# A helical minibinder on the sheet of adenosylmethionine decarboxylase

The binder covers a broad β-sheet face of bacterial adenosylmethionine decarboxylase, where aromatic and aliphatic side chains alternate with histidines and a few charged groups. It has 67 residues and lays two helices across the strands and their adjoining loops.

Target sequence: MNEISEHKFIGVHIFGEMYGIDSKYLNDCNILKEALEDGIKQSGATLCSMQEKSFSPSGATLLALLSESHASIHTYPEFNALFFDAFTCGQTCRPERIAEALIKALKPKTHKLHKKTRGDEDFTNPLDSEEVSLEAENLHDEITC

Starting binder: SSSDDDDDAALFFMEEAFEEMMEDYEEFYEEKFPDPDDESKKRFEEFLEALEELFEELLEEFRKARS

Predicted complex (target, then binder):
């Protein structure tokens, strides 16, 4: 009996945009950093280092190195928008918790996120690139997802 | 020994994820700025270059943590 599934690499990538964020949050690196760090903790990932880079005339990137790969945010204050991505290896991390922490802290009016699984040999299921829609119309819904 | 295979797979998929992220950034930019002025285009190009440099540093740190 030849079962090959014993040692599979599996990674989860979640990425996309968040809109309608108050530009003061997008210009506050302390708020952004705290939200990202909290999300990383809630995801179960381990933060190794974080780098910041500011762009002229506006916008910033936060890039976190994780033991499990990475997480990043990139802000566009002039569009009240943020671009987010996080990739974690293994099945013990939940990188969507990083996005949830950003949503809770920054209170975007809408978001458009995608979730993909990478490296799974059983990766023939079309649901692997499914768009993740969170109903952000109700900003008071703190939700238990 | 056998941990080298896991590190190689992680690096491979980190690079694929970054490549896809870069493509999504380009699509996002083109959607928001279908006719960009020269300053907006230059800033976006500088952003992409900076992001590539940061990604290379992140990969190097990832390799050092494994070696």
């Amino acid at each position: 009996m030849n079962e090959i599934s014993e040692h599979k690499f599996i990674g989860v990538h979640i990425f996309g945009e968040m809109y309608g964020i108050d530009s003061k949050y997008l210009n506050d690196c302390n708020i952004l950093k705290e939200a990202l760090e909290d999300g990383i903790k809630q995801s179960g990932a381990t933060l190794c280092s974080m780098q910041e880079k500011s762009f002229s005339p506006s916008g910033a990137t936060l890039l976190a190195l994780l033991s499990e790969s990475h997480a990043s945010i990139h802000t566009y204050p002039e569009f009240n928008a943020l671009f987010f991505d996080a990739f974690t290896c293994g099945q013990t991390c939940r990188p969507e918790r990083i996005a949830e922490a950003l949503i809770k802290a920054l209170k975007p009016k809408t978001h458009k996120l995608h979730k993909k699984t990478r490296g799974d040999e059983d990766f023939t299921n079309p649901l692997d690139s499914e768009e993740v829609s969170l109903e952000a119309e109700n900003l008071h819904d703190e939700i238990t997802c | 020994s056998s941990s080298d295979d896991d590190d190689d797979a992680a690096l491979f998929f980190m690079e694929e994820a970054f490549e896809e992220m870069m493509e999504d950034y380009e699509e996002f930019y083109e959607e928001k700025f279908p006719d960009p002025d020269d300053e907006s285009k230059k800033r976006f190009e500088e952003f992409l270059e900076a992001l590539e440099e940061l990604f290379e540093e992140l990969l190097e740190e990832f390799r050092k943590a494994r070696s």

All structures here are computed, and outcomes reflect predicted interface quality, not measured affinity. Each trial edits the working design, the best binder found up to that point.

## The helix ends and the contact face

Introducing Phe12 to Tyr leaves predicted affinity about the same. Neither ring makes a lasting contact with the target, so the added hydroxyl apparently has nothing to engage. The working design keeps Phe12.

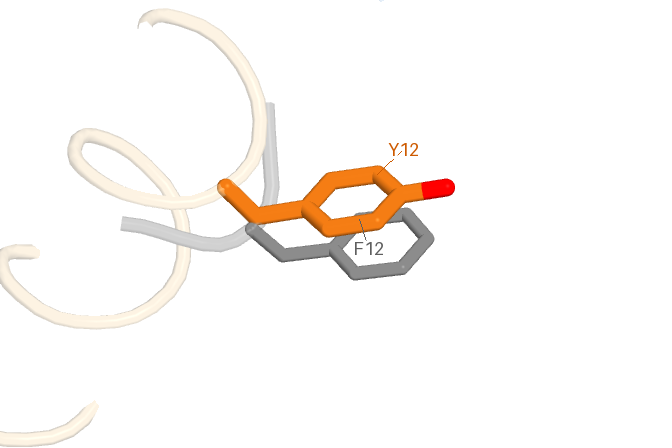
Phe12 to Tyr, with the old side chain gray and the new one orange; target residues, blue in other close-ups, are too distant to appear. Throughout, dashed lines are the polar contacts of just the one model drawn; the text goes by what most predictions agree on, which may be fewer bonds.

With Asp6 to Lys, Phe33 to His and Arg66 to Lys together, the predicted interface is worse. Binder Asp6 had no regular partner, but Phe33 rested against target Phe79, and Arg66 hydrogen-bonded to the backbone of target Ser67. The variant cannot be placed reliably, so no single edit can be blamed, and all three are dropped.

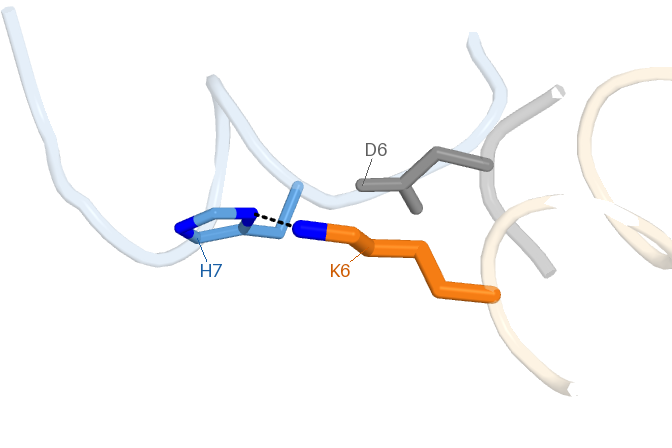
Asp6 to Lys, beside target His7.

The computed effect of Glu20 to Leu with Leu54 to Phe is negative. Binder Glu20 formed salt bridges with target Lys116 and Arg118, while Leu54 lay against target Leu63. Losing the charge or crowding the sheet with a ring could each hurt, but the variant has no dependable docked position to inspect. Neither edit is kept.

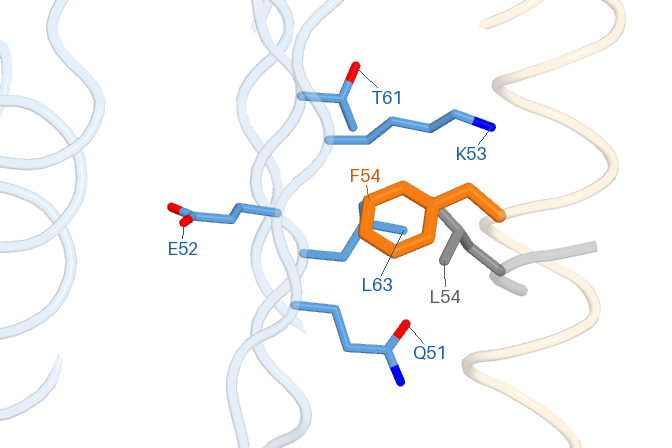
Leu54 to Phe, near target Gln51, Lys53, Thr61 and Leu63.

With Phe62 to Pro, predicted binding goes down. The ring had covered target Leu65, and the variant finds no convincing seat on the target. Proline removes that ring and lacks the backbone NH a helix needs, so it may also distort the second helix. Phe62 stays.

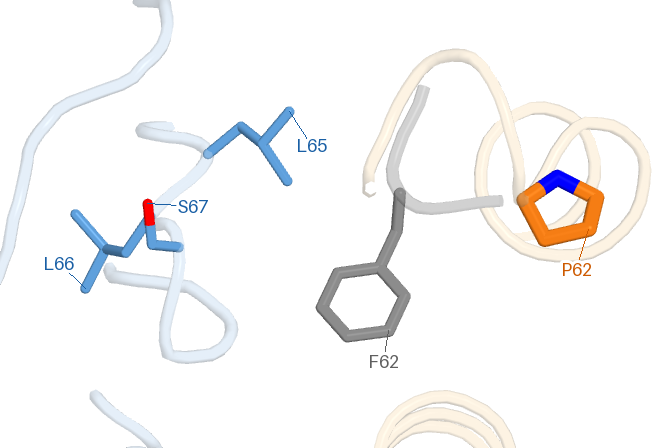
Phe62 to Pro, laid onto the earlier design's pose beside target Leu65, Leu66 and Ser67.

## The loops around target Phe9

For the variant combining Ala9 to Arg, Ala10 to Met and Ala65 to Met, modelled binding strength grows. The alanines made little or no contact. Now Arg9 lies against target Phe9 and pairs with target Asp120, Met10 reaches target Phe9, Glu68 and Cys89, and Met65 meets target Cys48 and Leu65. Longer side chains seem to extend the interface at its edge, though their shares cannot be separated. All three enter the working design.

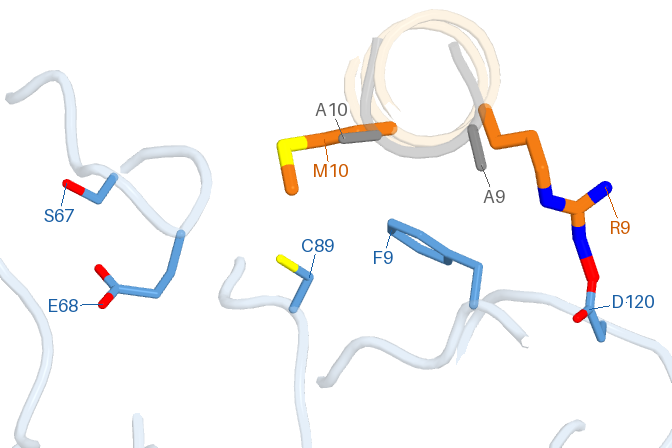
Ala9 to Arg and Ala10 to Met, with target Phe9, Glu68, Cys89 and Asp120.

Introducing Phe13 to Thr lowers predicted affinity. The ring spanned target Phe9, Phe87 and Gly119, whereas threonine reaches target Phe87 and Arg118. A small, β-branched residue probably fills this space poorly, and it is also less suited to a helix. Phe13 is retained.

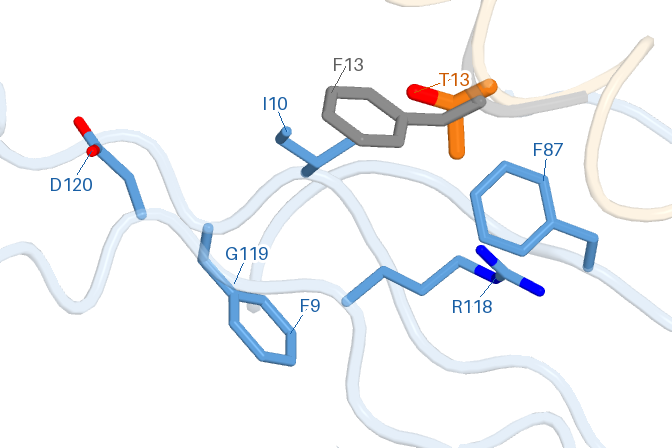
Phe13 to Thr, among target Phe9, Phe87, Arg118 and Gly119.

## The sheet and its charged margins

With Met14 to Leu, the predicted interface is about equal to the working design's. Methionine touched target Ser69 and Phe87, and leucine keeps only the latter. Nonpolar contact with that ring may be most of what this position needs. With nothing gained, Met14 stays.

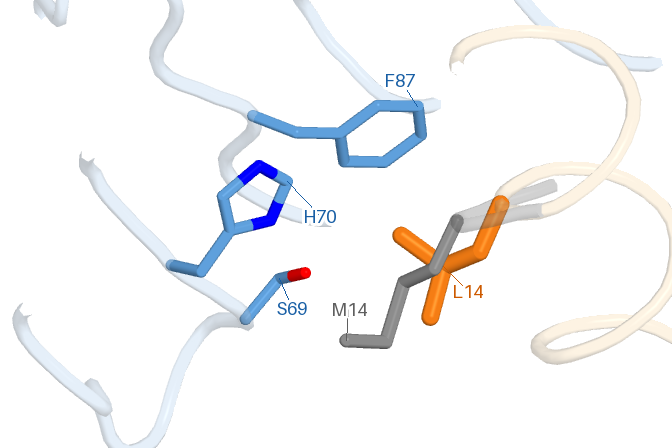
Met14 to Leu, with target Ser69, His70 and Phe87.

The effect of Glu20 to Asp on predicted binding is positive. Aspartate preserves both salt bridges, to target Lys116 and Arg118, and still lies against target Phe15. The shorter side chain may hold the same charge with less flexibility to lose, although the contacts show no clear cause. Asp20 is carried forward.

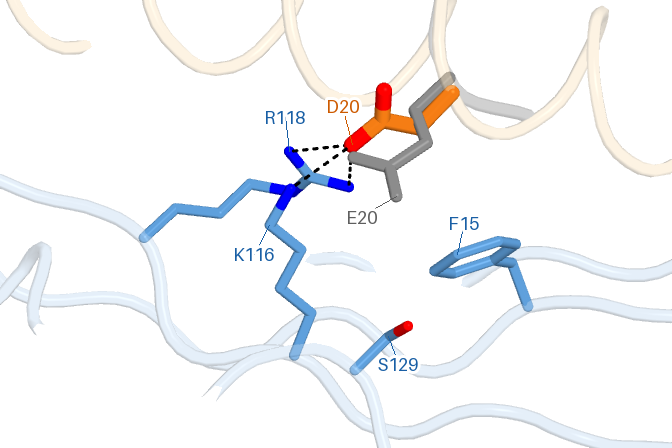
Glu20 to Asp, with target Phe15, Lys116 and Arg118.

With Met14 to Tyr and Leu51 to Asn, predicted binding falls sharply. Tyrosine leaves target Phe87 for target His70 and hydrogen-bonds to target Ser69. Asparagine stays against target His74, as leucine did, and adds a hydrogen bond. Polar groups must shed water to enter an interface, and these bonds may not repay that cost. Either edit could be responsible, and both are discarded.

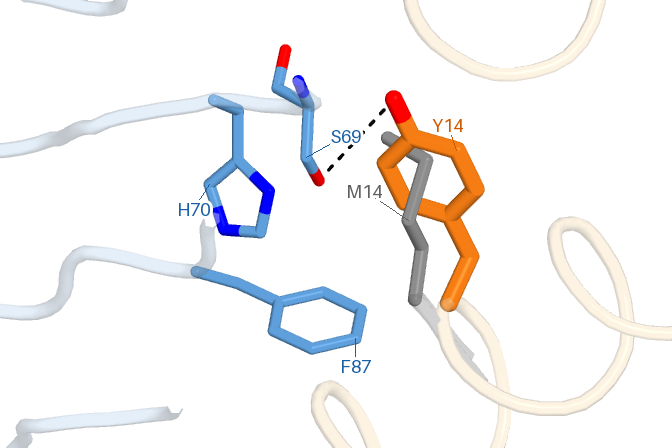
Met14 to Tyr, with target Ser69, His70 and Phe87.

For the Arg43 to Ala variant, computed binding strength shrinks greatly. Arginine lay along target Pro57 and formed a salt bridge with target Glu78, and alanine reaches neither. Binder Tyr25 also loses its hydrogen bond to the backbone of target Phe84, suggesting that the long side chain helps seat the binder more widely. Arg43 stays.

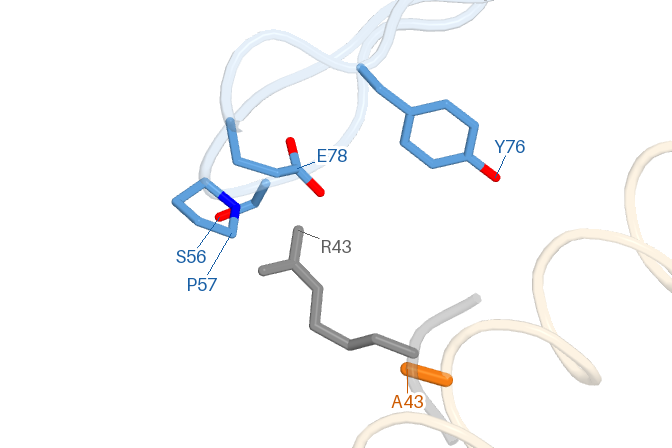
Arg43 to Ala, near target Pro57, Tyr76 and Glu78.

Introducing Met14 to Gln lowers predicted affinity by a wide margin. Glutamine still touches target Phe87 and trades the contact with target Ser69 for a hydrogen bond to target His70. Since it is close to methionine in size, and leucine was tolerated, polarity is the likely problem. The edit is dropped.

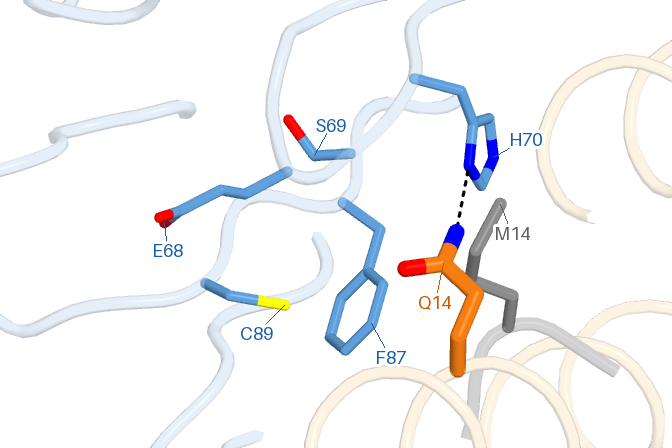
Met14 to Gln, among target Ser69, His70, Phe87 and Cys89.

With Met21 to Ser, the predicted interface is worse than the working design's. Methionine lay against target Asp85, and serine keeps that contact while hydrogen-bonding to target His13 and Asp85. Those bonds apparently cannot replace a long nonpolar side chain over the sheet, so Met21 remains.

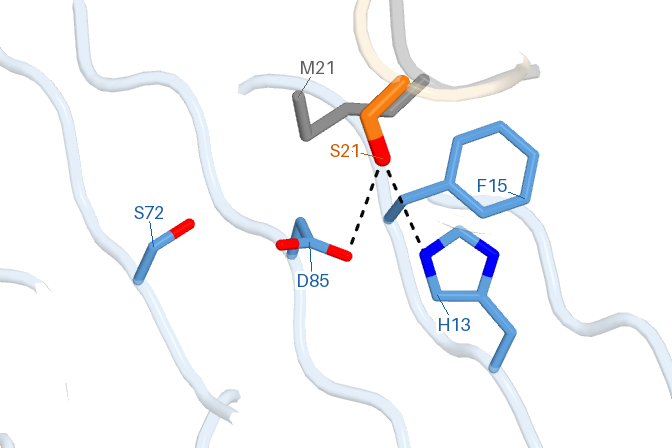
Met21 to Ser, with target His13, Phe15, Ser72 and Asp85.

The computed effect of Phe13 to Leu with Glu16 to Arg is negative. Leucine holds on to target Phe87 and Gly119 but, like threonine earlier, loses target Phe9. Binder Glu16 had a salt bridge to target Arg118, which the like-charged arginine merely grazes. Both losses are plausible causes, and neither edit is kept.

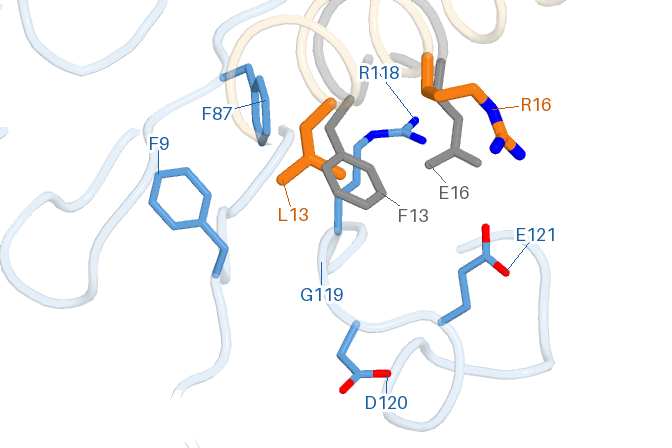
Phe13 to Leu and Glu16 to Arg, with target Phe9, Phe87, Arg118 and Glu121.

## The aromatic patch around target His74 and Tyr76

For the variant with Tyr25 to His and Leu51 to Phe, predicted binding strengthens. Tyrosine touched target Gly16 and Phe83 and bonded to the backbone of target Phe84. Histidine instead nestles among target His74, Tyr76 and Phe83, hydrogen-bonding to that tyrosine, while binder Phe28 gains contacts with target Tyr76 and Phe79. Phe51 gives up leucine's contact with target His74 and only brushes target Ser72. The aromatic patch may fit better as a whole, but neither edit is tested alone. Both join the working design.

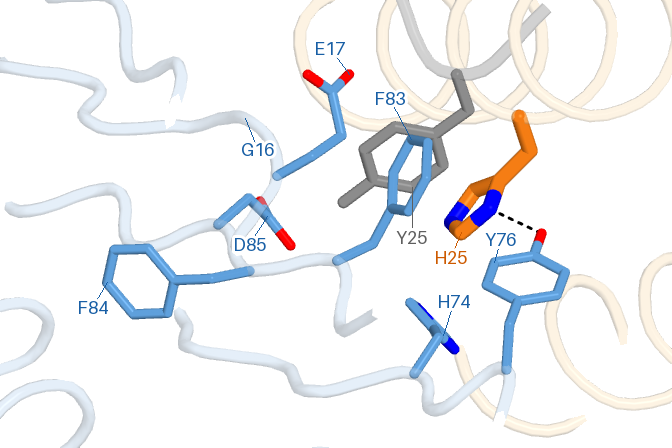
Tyr25 to His, among target His74, Tyr76, Phe83 and Phe84.

Introducing Met22 to Leu and Phe51 to Ala greatly lowers predicted affinity. Binder position 22 has no lasting target contact in either form, and position 51 just exchanges a glancing contact with target Ser72 for one with target His74. Direct contacts do not explain the result. The edits may disturb packing between the helices, which would fit binder Met21 slipping off target His13 and Phe15. Both are dropped.

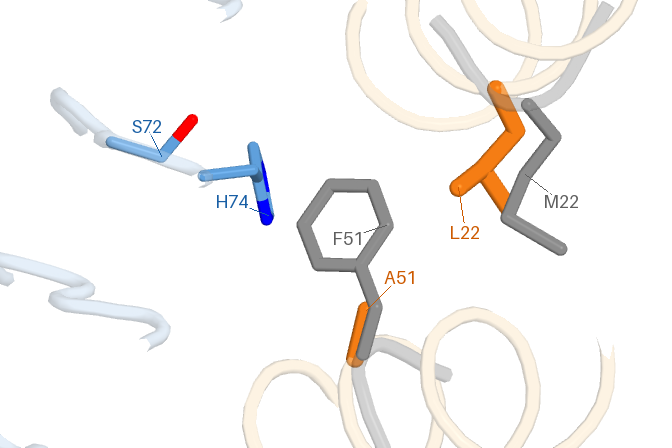
Phe51 to Ala and Met22 to Leu, with target Ser72 and His74.

With Phe28 to Trp, the predicted interface is far worse. Phenylalanine sat among target Tyr19, Tyr76, Phe79, Ala81 and Phe83. Tryptophan hydrogen-bonds to target Tyr19 and reaches target Glu17, but loses target Ala81 and Phe83. The larger ring probably cannot settle as deeply, and Phe28 stays.

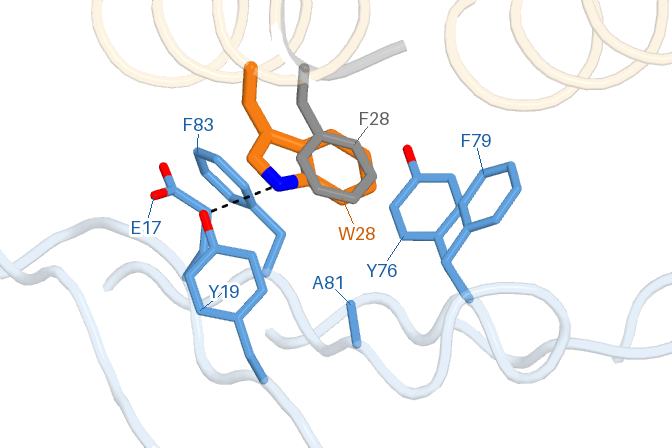
Phe28 to Trp, among target Tyr19, Tyr76, Phe79, Ala81 and Phe83.

## The whole interface

The best design carries Ala9 to Arg, Ala10 to Met, Glu20 to Asp, Tyr25 to His, Leu51 to Phe and Ala65 to Met. Its interface is modelled with confidence and is predicted to be far better than the starting one.

Final binder: SSSDDDDDRMLFFMEEAFEDMMEDHEEFYEEKFPDPDDESKKRFEEFLEAFEELFEELLEEFRKMRS

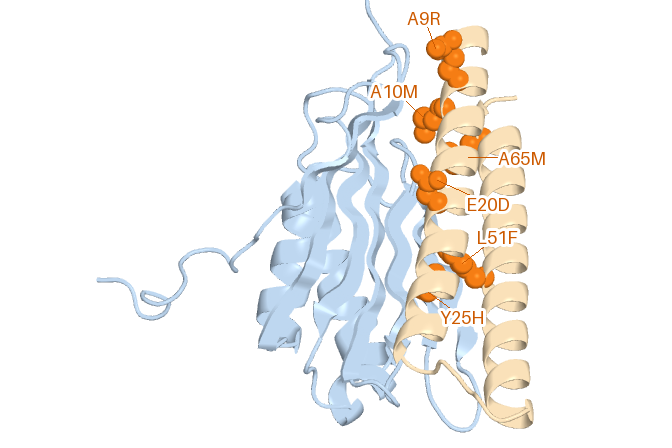
The final complex, with the target pale blue, the binder pale orange and side chains that differ from the start as orange spheres.

Along the binder's first helix, the predictions favor a nonpolar strip: phenylalanine at 13 and 28, methionine or leucine at 14, and methionine at 21. They favor an acid at 20, preferably aspartate, facing target Lys116 and Arg118. On the second helix they favor arginine at 43, although in the final model it keeps only its contact with target Pro57. Binder Arg9, Met10 and Met65 are favored as a group at the edge, and His25 and Phe51 as a pair.

The predictions argue against shrinking the side chains at 13, 21 or 43, enlarging the ring at 28, or putting proline at 62. They also disfavor giving up nonpolar packing at 14 or 21 in exchange for a hydrogen bond.